Target: ASCH domain-containing protein from the Patescibacteria group, possibly a single domain of it: MVKSTTETKRAVGSKVHTLRFRAADQEIFSAIKNGKKKVETRASSTRYESITKGDILRFVCGKLEFQKRTSAVKKFGSVKAMLREYKPMEINPNIKTASELKKMYNSFSGYREKIKRYGLLALELK

Starting minibinder: NLAAILKNFGEEELRMLMEMLEKLRSAIESGEFEKAAEIYQEILEFIEDMANPSGQNGFAKQKQ

Here is the predicted structure of the unmutated complex.
């Protein structure tokens, strides 16, 4: 007699988004696959704005690929704000401190400005 | 800006980009414009992904 049908909420139909890596970055690609890198980050942009919780991310590096589900999508106004929620090693397992992580982002051409202007997107992975 | 992005491409990325550009050219020459638009979008996404750091984009070029 119970019949809980609360599924007006959600249809199947998680979208699949492909994210590509340079061959030189295969170590980080592998860290996502093996769970050591728990949070993927990107400077926010229209390229990534359609990614929502529950979507599938298809990670590709050369001929290698695998999928993960996005368990959370969060946006931050700065690296400092993001590091209140995540440890640096969750983002890059080779980086132990906030200072090192900030240096990493600043080493990318124009990335400090992109983060300042558009924000930083964090994709939690399962 | 494109030139700076391409500086981070290795030989494999350049090869893949050239393959996608050839597919784009072929689709346009064949009049397959819907397919060409899809390929063009894929090229843009490829370029943005390769320029968007996943934690190693600039570091990997530093030899220690």
């Amino acid at each position: 007699m119970v019949k809980s049908t609360t599924e007006t909420k959600r249809a199947v139909g998680s979208k699949v988004h492909t994210l590509r890596f340079r061959a030189a970055d295969q170590e980080i690609f592998s860290a996502i696959k093996n769970g050591k890198k728990k949070v993927e980050t990107r400077a926010s942009s229209t390229r990534y704005e359609s990614i929502t919780k529950g979507d599938i991310l298809r990670f590709v590096c050369g001929k290698l690929e695998f999928q993960k589900r996005t368990s959370a999508v969060k946006k931050f106004g700065s690296v400092k704000a993001m590091l209140r929620e995540y440890k640096p090693m969750e983002i890059n397992p080779n980086i132990k401190t906030a200072s090192e992580l900030k240096k990493m982002y600043n080493s990318f051409s124009g990335y400090r400005e992109k983060i300042k202007r558009y924000g930083l997107l964090a994709l939690e992975l399962k | 800006n494109l030139a700076a992005i391409l500086k981070n491409f290795g030989e494999e990325e350049l090869r893949m980009l050239m393959e996608m550009l050839e597919k784009l050219r072929s689709a346009i020459e064949s009049g397959e414009f819907e397919k060409a638009a899809e390929i063009y979008q894929e090229i843009l996404e490829f370029i943005e992904d390769m320029a968007n750091p996943s934690g190693q984009n600039g570091f990997a070029k530093q030899k220690q």

All structures and binding outcomes here are computational predictions, and none was measured.

## Variant 1: N52W+G55Y

N52W+G55Y left predicted binding about the same and was not kept. In the binder's loop, Asn52 had hydrogen-bonded to the target's Ala43 backbone and Tyr111. Tryptophan bonded to the Thr41 backbone instead and lay against Met104, Tyr105 and Phe108, while binder Tyr55 reached target Ser107. The pose shifted, and the new nonpolar contacts may only have offset the lost hydrogen bonds.

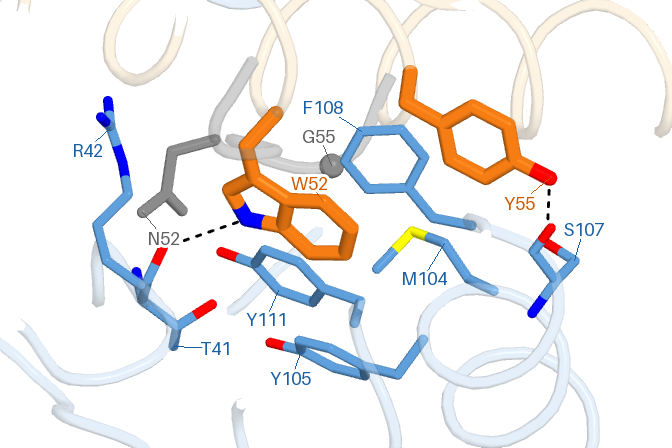
N52W+G55Y near Thr41, Met104, Phe108 and Tyr111, with old side chains gray, new ones orange and target residues blue. Each close-up shows one of several predicted models, with close polar atoms joined by dashes; only those that persist from model to model count as bonds in the text.

## Variant 2: F59W

F59W was expected neither to help nor to hurt, and was set aside. Phe59, in the same binder loop, had rested on the target's Lys103 and Met104. The larger indole moved to Ile95, apparently trading one nonpolar contact for a comparable one.

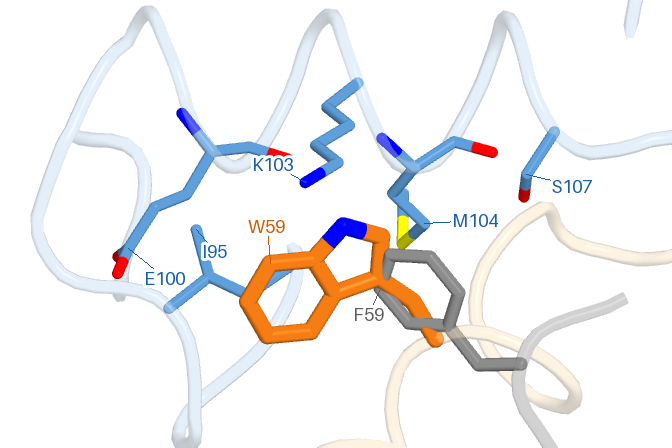
F59W with target Ile95, Lys103 and Met104.

## Variant 3: E13H

E13H was predicted to destabilize the complex and was dropped. Glu13, on the binder's second helix, had lain against target Arg22 and hydrogen-bonded to the Ala23 backbone. Histidine could not be placed reliably, so its contacts were unknown, but removing a negative charge beside an arginine was a plausible cost.

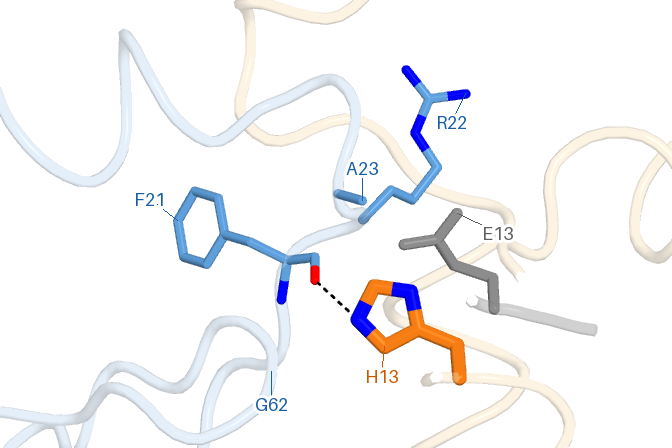
E13H with target Arg22 and Ala23.

## Variant 4: A4N

With A4N, predicted binding was essentially unchanged, and alanine stayed. Ala4, on the binder's first helix, had only grazed target Ser109, whereas asparagine hydrogen-bonded to it. Such a bond may gain little when water can satisfy the same groups.

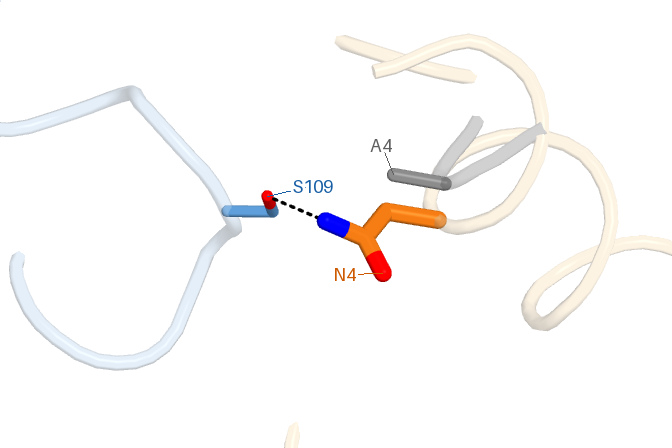
A4N beside target Ser109.

## Variant 5: Q56A

Q56A made no appreciable difference to predicted binding and was not adopted. Binder loop residue Gln56 had touched target Asp25 and bonded through its backbone to Arg22. Alanine sat against Ile28 instead, and neighboring binder Gly55 gained a backbone bond to target Thr41. The long glutamine side chain seemed dispensable.

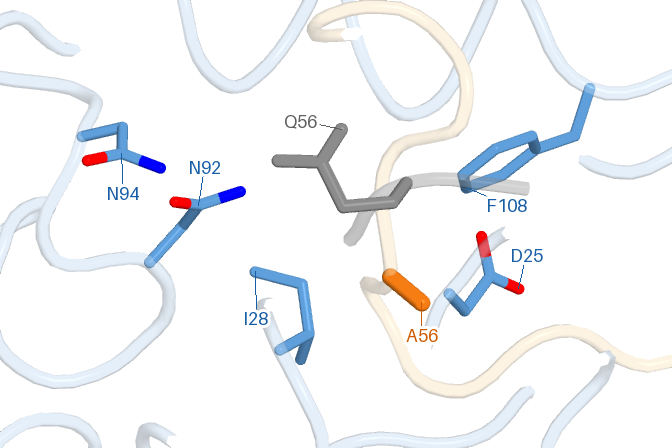
Q56A with target Asp25 and Ile28.

## Variant 6: E38A+A51N

E38A+A51N was a better predicted binder and became the best design so far. Both positions lay on the binder's third helix. Residue 38 had no consistent target contact before or after, and Asn51 only brushed target Lys114. Binder Phe59 also gained contact with target Ile95. These small changes did not clearly explain the gain, and neither mutation could be credited alone.

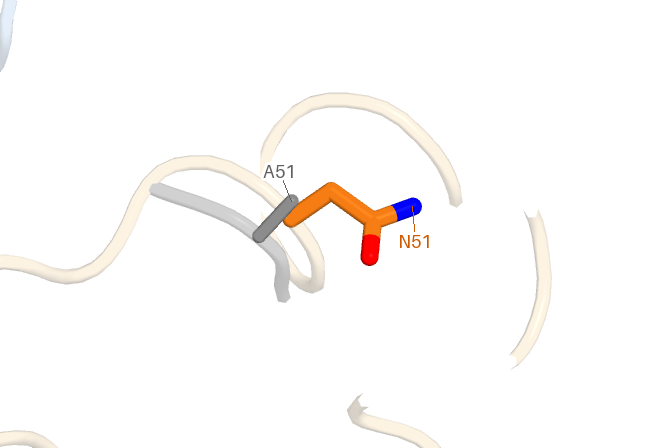
A51N, with no target residue close enough to be drawn.

## Variant 7: E48A

E48A was predicted to bind about as well as the best design so far, which was retained. On the binder's third helix, Glu48 had hydrogen-bonded to target Ser45 and leaned on Arg47. Alanine kept only the Arg47 contact, suggesting that the serine bond contributed little.

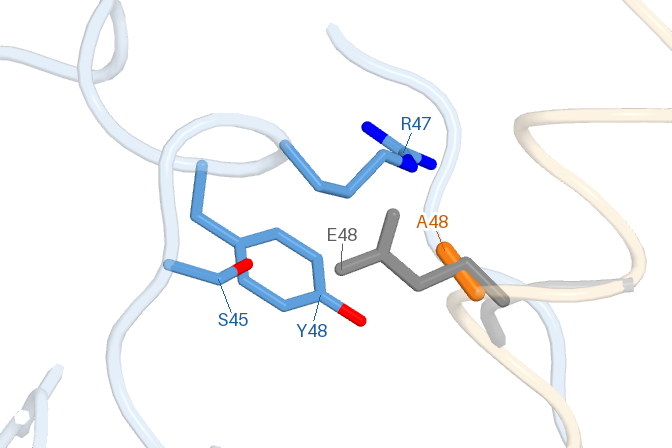
E48A with target Ser45, Arg47 and Tyr48.

## Variant 8: E13N

E13N was expected to be a weaker binder and was discarded. Asparagine bonded to the target's Phe21 backbone, giving up glutamate's contacts with Arg22 and Ala23, and binder Asn57 also lost its bond to Arg22. As with histidine, the missing negative charge may have mattered.

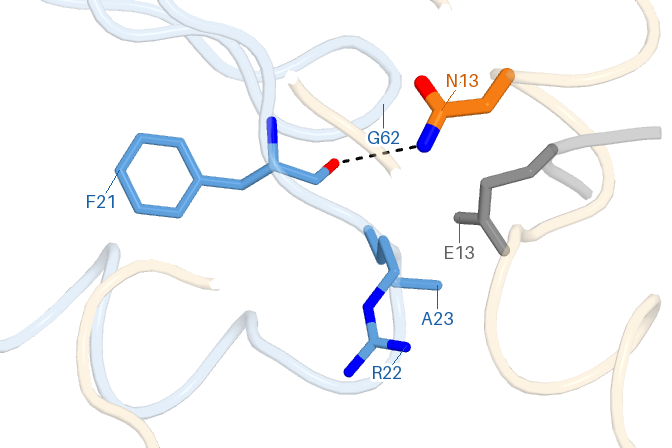
E13N with target Phe21, Arg22 and Ala23.

## Variant 9: D49E

D49E was predicted to diminish binding, so aspartate stayed. From the binder's third helix, Asp49 had formed salt bridges with target Arg42 and Arg47 and hydrogen bonds with Tyr48 and the Arg20 backbone. Glutamate kept the backbone bond and paired with Arg20 and Arg47, but lost Arg42 and Tyr48. With the charge unchanged, the extra methylene probably fitted this polar cluster less well.

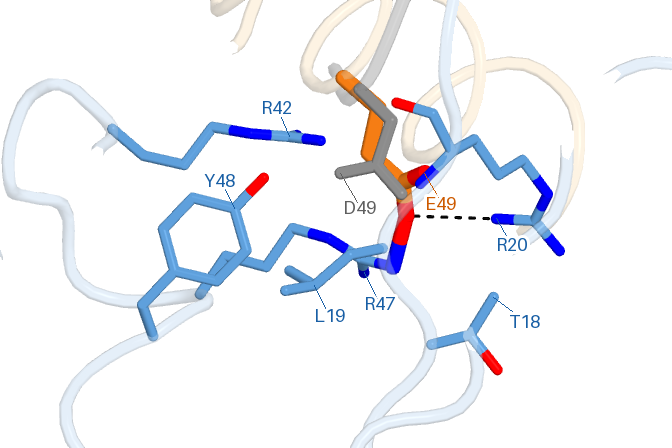
D49E among target Arg20, Arg42, Arg47 and Tyr48.

## Variant 10: Q56T

Q56T was predicted to stabilize the complex and was carried forward. In the best design so far, binder Gln56 had rested on target Ile28. Threonine hydrogen-bonded to Asp25, touched Phe108 and bonded through its backbone to Asn92, although some salt bridges elsewhere were lost. Its hydroxyl and methyl groups likely suited this mixed polar and aromatic site better than either glutamine or alanine.

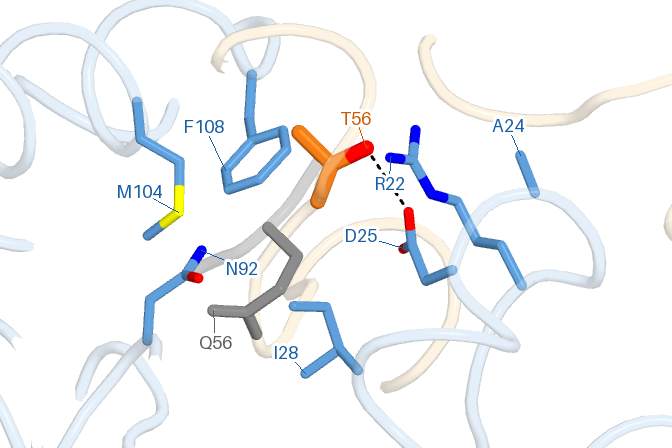
Q56T with target Asp25, Ile28, Asn92 and Phe108.

## Variant 11: F46Y

F46Y was a much poorer predicted binder and was rejected. Either ring, projecting from the binder's third helix, lay against target Arg20. However, binder Asp49 switched its salt bridge from Arg20 to Arg42, and binder Thr56 lost its backbone bond to target Asn92. The added hydroxyl may have disturbed the arrangement around Arg20, though the contacts did not fully account for so large a loss.

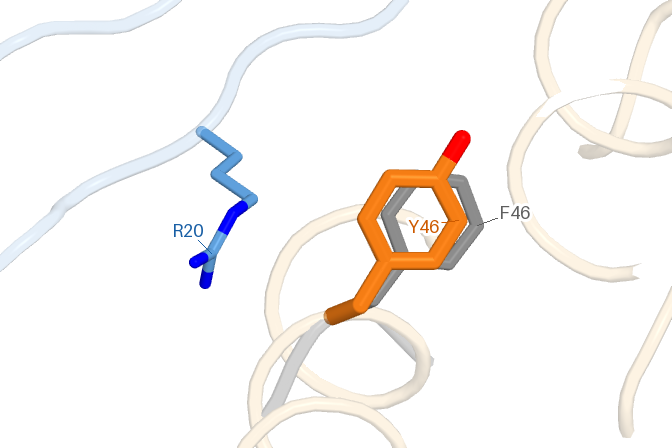
F46Y against target Arg20.

## Variant 12: E42D+F46Y

E42D+F46Y was expected to hurt considerably and was not kept. Binder residue 42, a turn before residue 46, made only glancing contact with target Arg20 as either acid. The binder's Asp49 again lost its salt bridge to Arg20, and its Thr56 the bond to Asn92. Shortening the acid did not rescue the tyrosine, which alone had been enough for a large predicted loss.

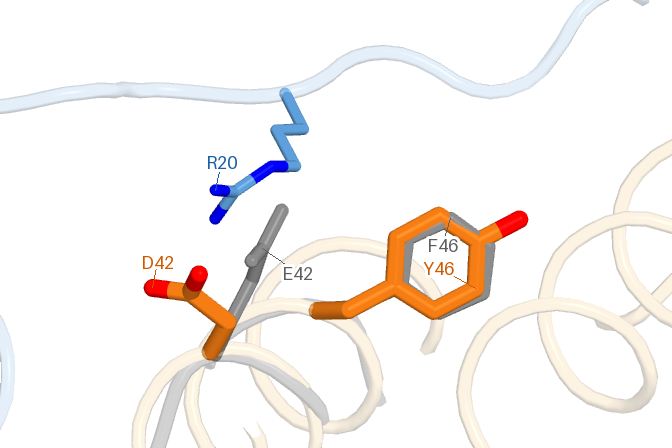
E42D+F46Y beside target Arg20.

## Variant 13: F46E+P53L

For F46E+P53L, predicted binding fell sharply, and the pair was dropped. Binder Glu46 still touched target Arg20 but gained no salt bridge. In the binder's loop, Pro53 had nestled against target Arg22, Phe108 and Tyr111, with a backbone bond to Tyr111, whereas leucine reached only Phe108. Binder Lys7 and Asn8 also lost target contacts. Removing either ring could have been responsible.

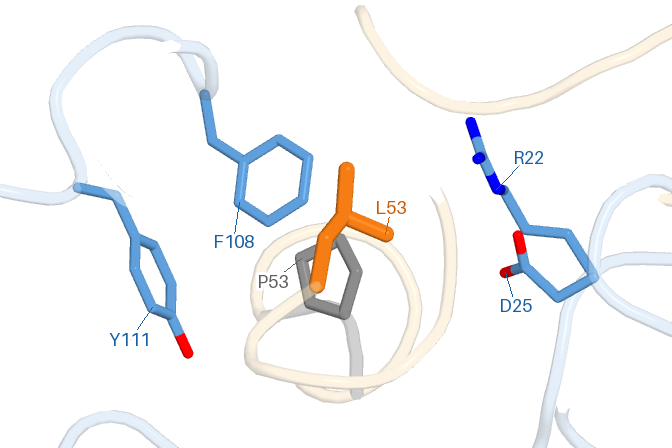
P53L with target Arg22, Phe108 and Tyr111.

## Variant 14: N52I+S54G

N52I+S54G was predicted to destabilize the complex severely and went no further. Binder Asn52 had made hydrogen bonds with target Arg42, Ala43, Tyr48 and Tyr111, while isoleucine merely touched Tyr111. Binder Ser54 had bonded to target Glu40 and rested on Phe21, and glycine kept neither contact. The pose shifted, probably because the loop had lost polar anchors, though the mutations' shares could not be separated.

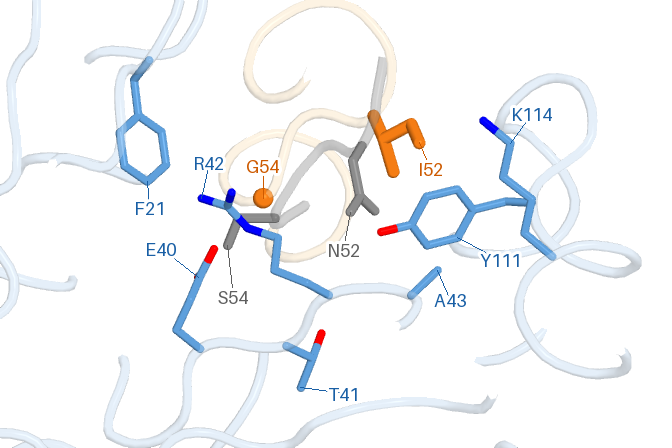
N52I+S54G with target Phe21, Glu40, Ala43 and Tyr111.

## Variant 15: E42M+N52D

E42M+N52D was expected to be a far weaker binder and was set aside. Binder Met42 settled against target Arg20, while binder Asp49 lost its salt bridge there. Binder Asp52 kept much of asparagine's network and paired with target Lys114, but lost the hydrogen bond to Tyr48. Enclosing a charge that cannot donate hydrogen bonds as an amide does may have been costly, but the methionine could also have contributed.

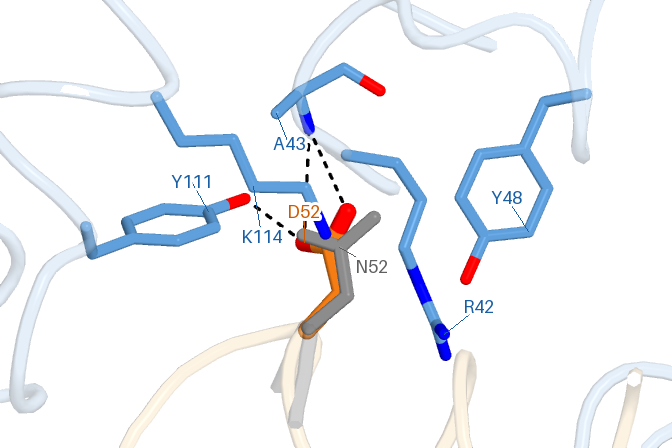
N52D with target Arg42, Tyr48, Tyr111 and Lys114.

## Variant 16: P53N

P53N was expected to hurt, and proline was retained. Asparagine hydrogen-bonded to target Asp25 but abandoned proline's contacts with Arg22, Phe108 and Tyr111. Together with the leucine variant, this suggested that the compact ring both fitted the aromatic patch and held the binder's loop in shape.

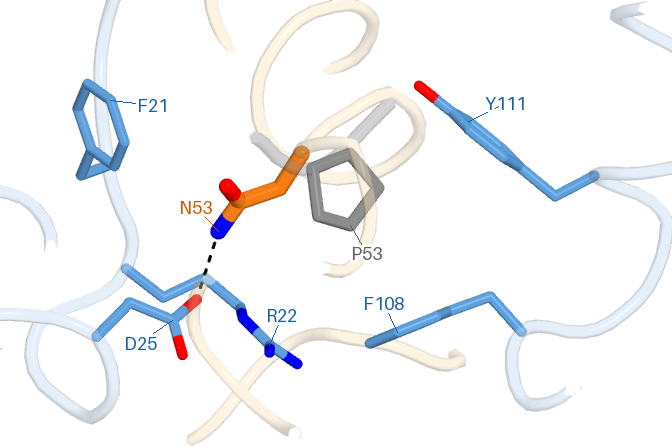
P53N with target Arg22, Asp25, Phe108 and Tyr111.

## Variant 17: E12K+E13D

E12K+E13D was predicted to boost binding and became the best design so far. Binder Lys12 touched target Ala23 as glutamate had, and Asp13 preserved the Arg22 contact and the bond to the Ala23 backbone. Farther along the second helix, binder Met16 reached target Gly62 and binder Glu19 formed a salt bridge with target Lys63. The helix may have seated better, although neither mutation was tested alone.

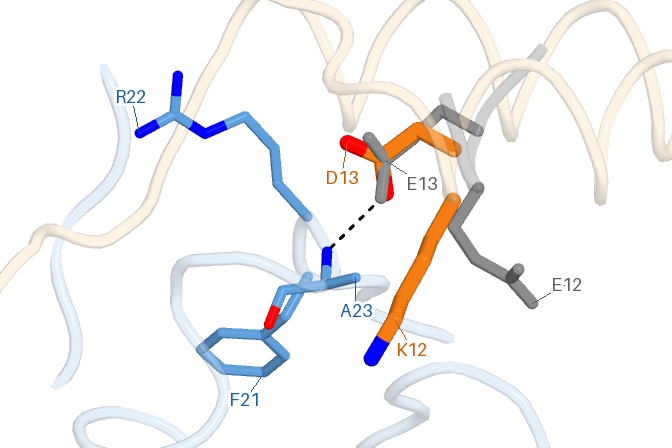
E12K+E13D with target Phe21, Arg22 and Ala23.

## Variant 18: G58P+F59E

G58P+F59E was a poorer predicted binder and was not adopted. In the binder's loop, Pro58 reached target Ile95, where glycine had made no lasting contact. Glu59, however, lost phenylalanine's contacts with target Lys103, Met104 and Ser107 and found no stable replacement. Binder Asn57 also let go of target Asn92 and Asn94. A carboxylate was probably a poor substitute for a ring on this partly nonpolar surface.

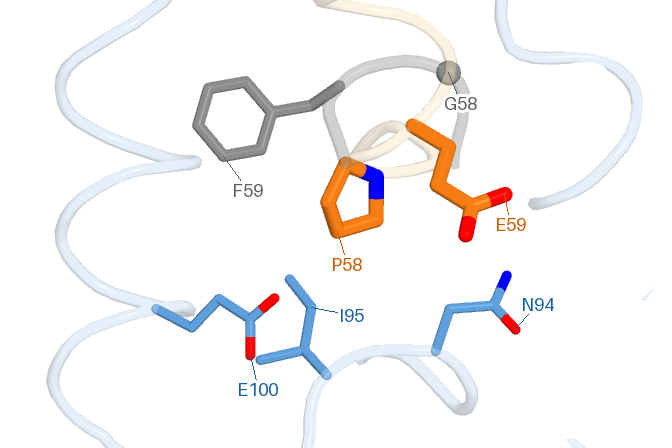
G58P+F59E with target Asn94, Ile95 and Glu100, with the old binder laid onto the new pose.

## Variant 19: G58P

G58P alone was expected to be a stronger binder and was kept. Proline again lay against target Ile95 and may have stiffened the loop, apparently outweighing the loss of binder Asn57's bond to Asn92 and binder Phe59's contact with Met104. The comparison pointed to F59E as the cause of the preceding variant's predicted loss.

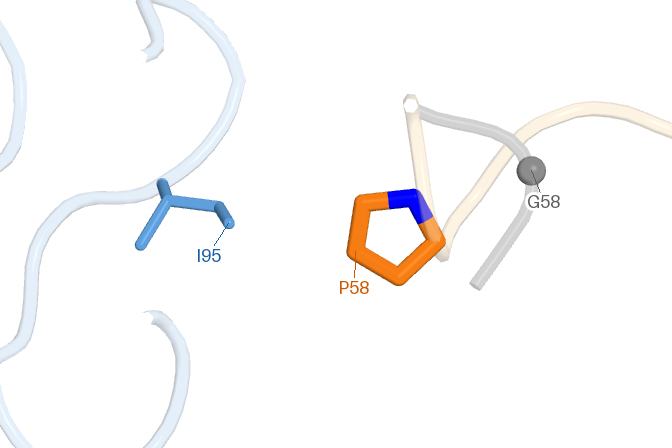
G58P against target Ile95.

## The best design and what the target favored

The best design overall combined E12K+E13D+E38A+A51N+Q56T+G58P. It was a much better predicted binder than the start, with a confidently modelled interface.

Final sequence: NLAAILKNFGEKDLRMLMEMLEKLRSAIESGEFEKAAAIYQEILEFIEDMNNPSGTNPFAKQKQ

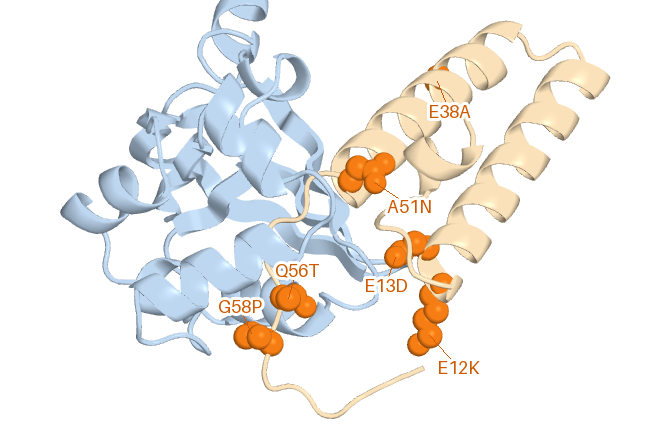
The final complex, with the target pale blue, the binder pale orange and side chains that differ from the start as orange spheres.

The predictions favored short acids facing the target's arginines. Binder Asp49 served the cluster of Arg20, Arg47 and Tyr48 better than glutamate did. Position 13, beside target Arg22 and Ala23, accepted either acid but fared worse with histidine or asparagine. Target Arg20 was best met by phenylalanine at binder position 46, where even an added hydroxyl carried a large predicted cost.

In the binder's loop, the predictions favored compact side chains with specific partners on the target: Asn52 bonding to Ala43, Tyr48 and Tyr111, Pro53 against Phe108 and Tyr111, Ser54 bonding to Glu40, Thr56 between Asp25 and Phe108, and Pro58 on Ile95. The evidence for positions 52 and 54 came only from paired mutations. Position 59 tolerated either aromatic residue tried, but not glutamate.

The changes at binder positions 4 and 48 mattered little, and larger rings in the loop brought no predicted gain. Overall, the predictions argued against stripping the loop's hydrogen-bonding groups, or giving up well-fitted rings in exchange for new polar groups.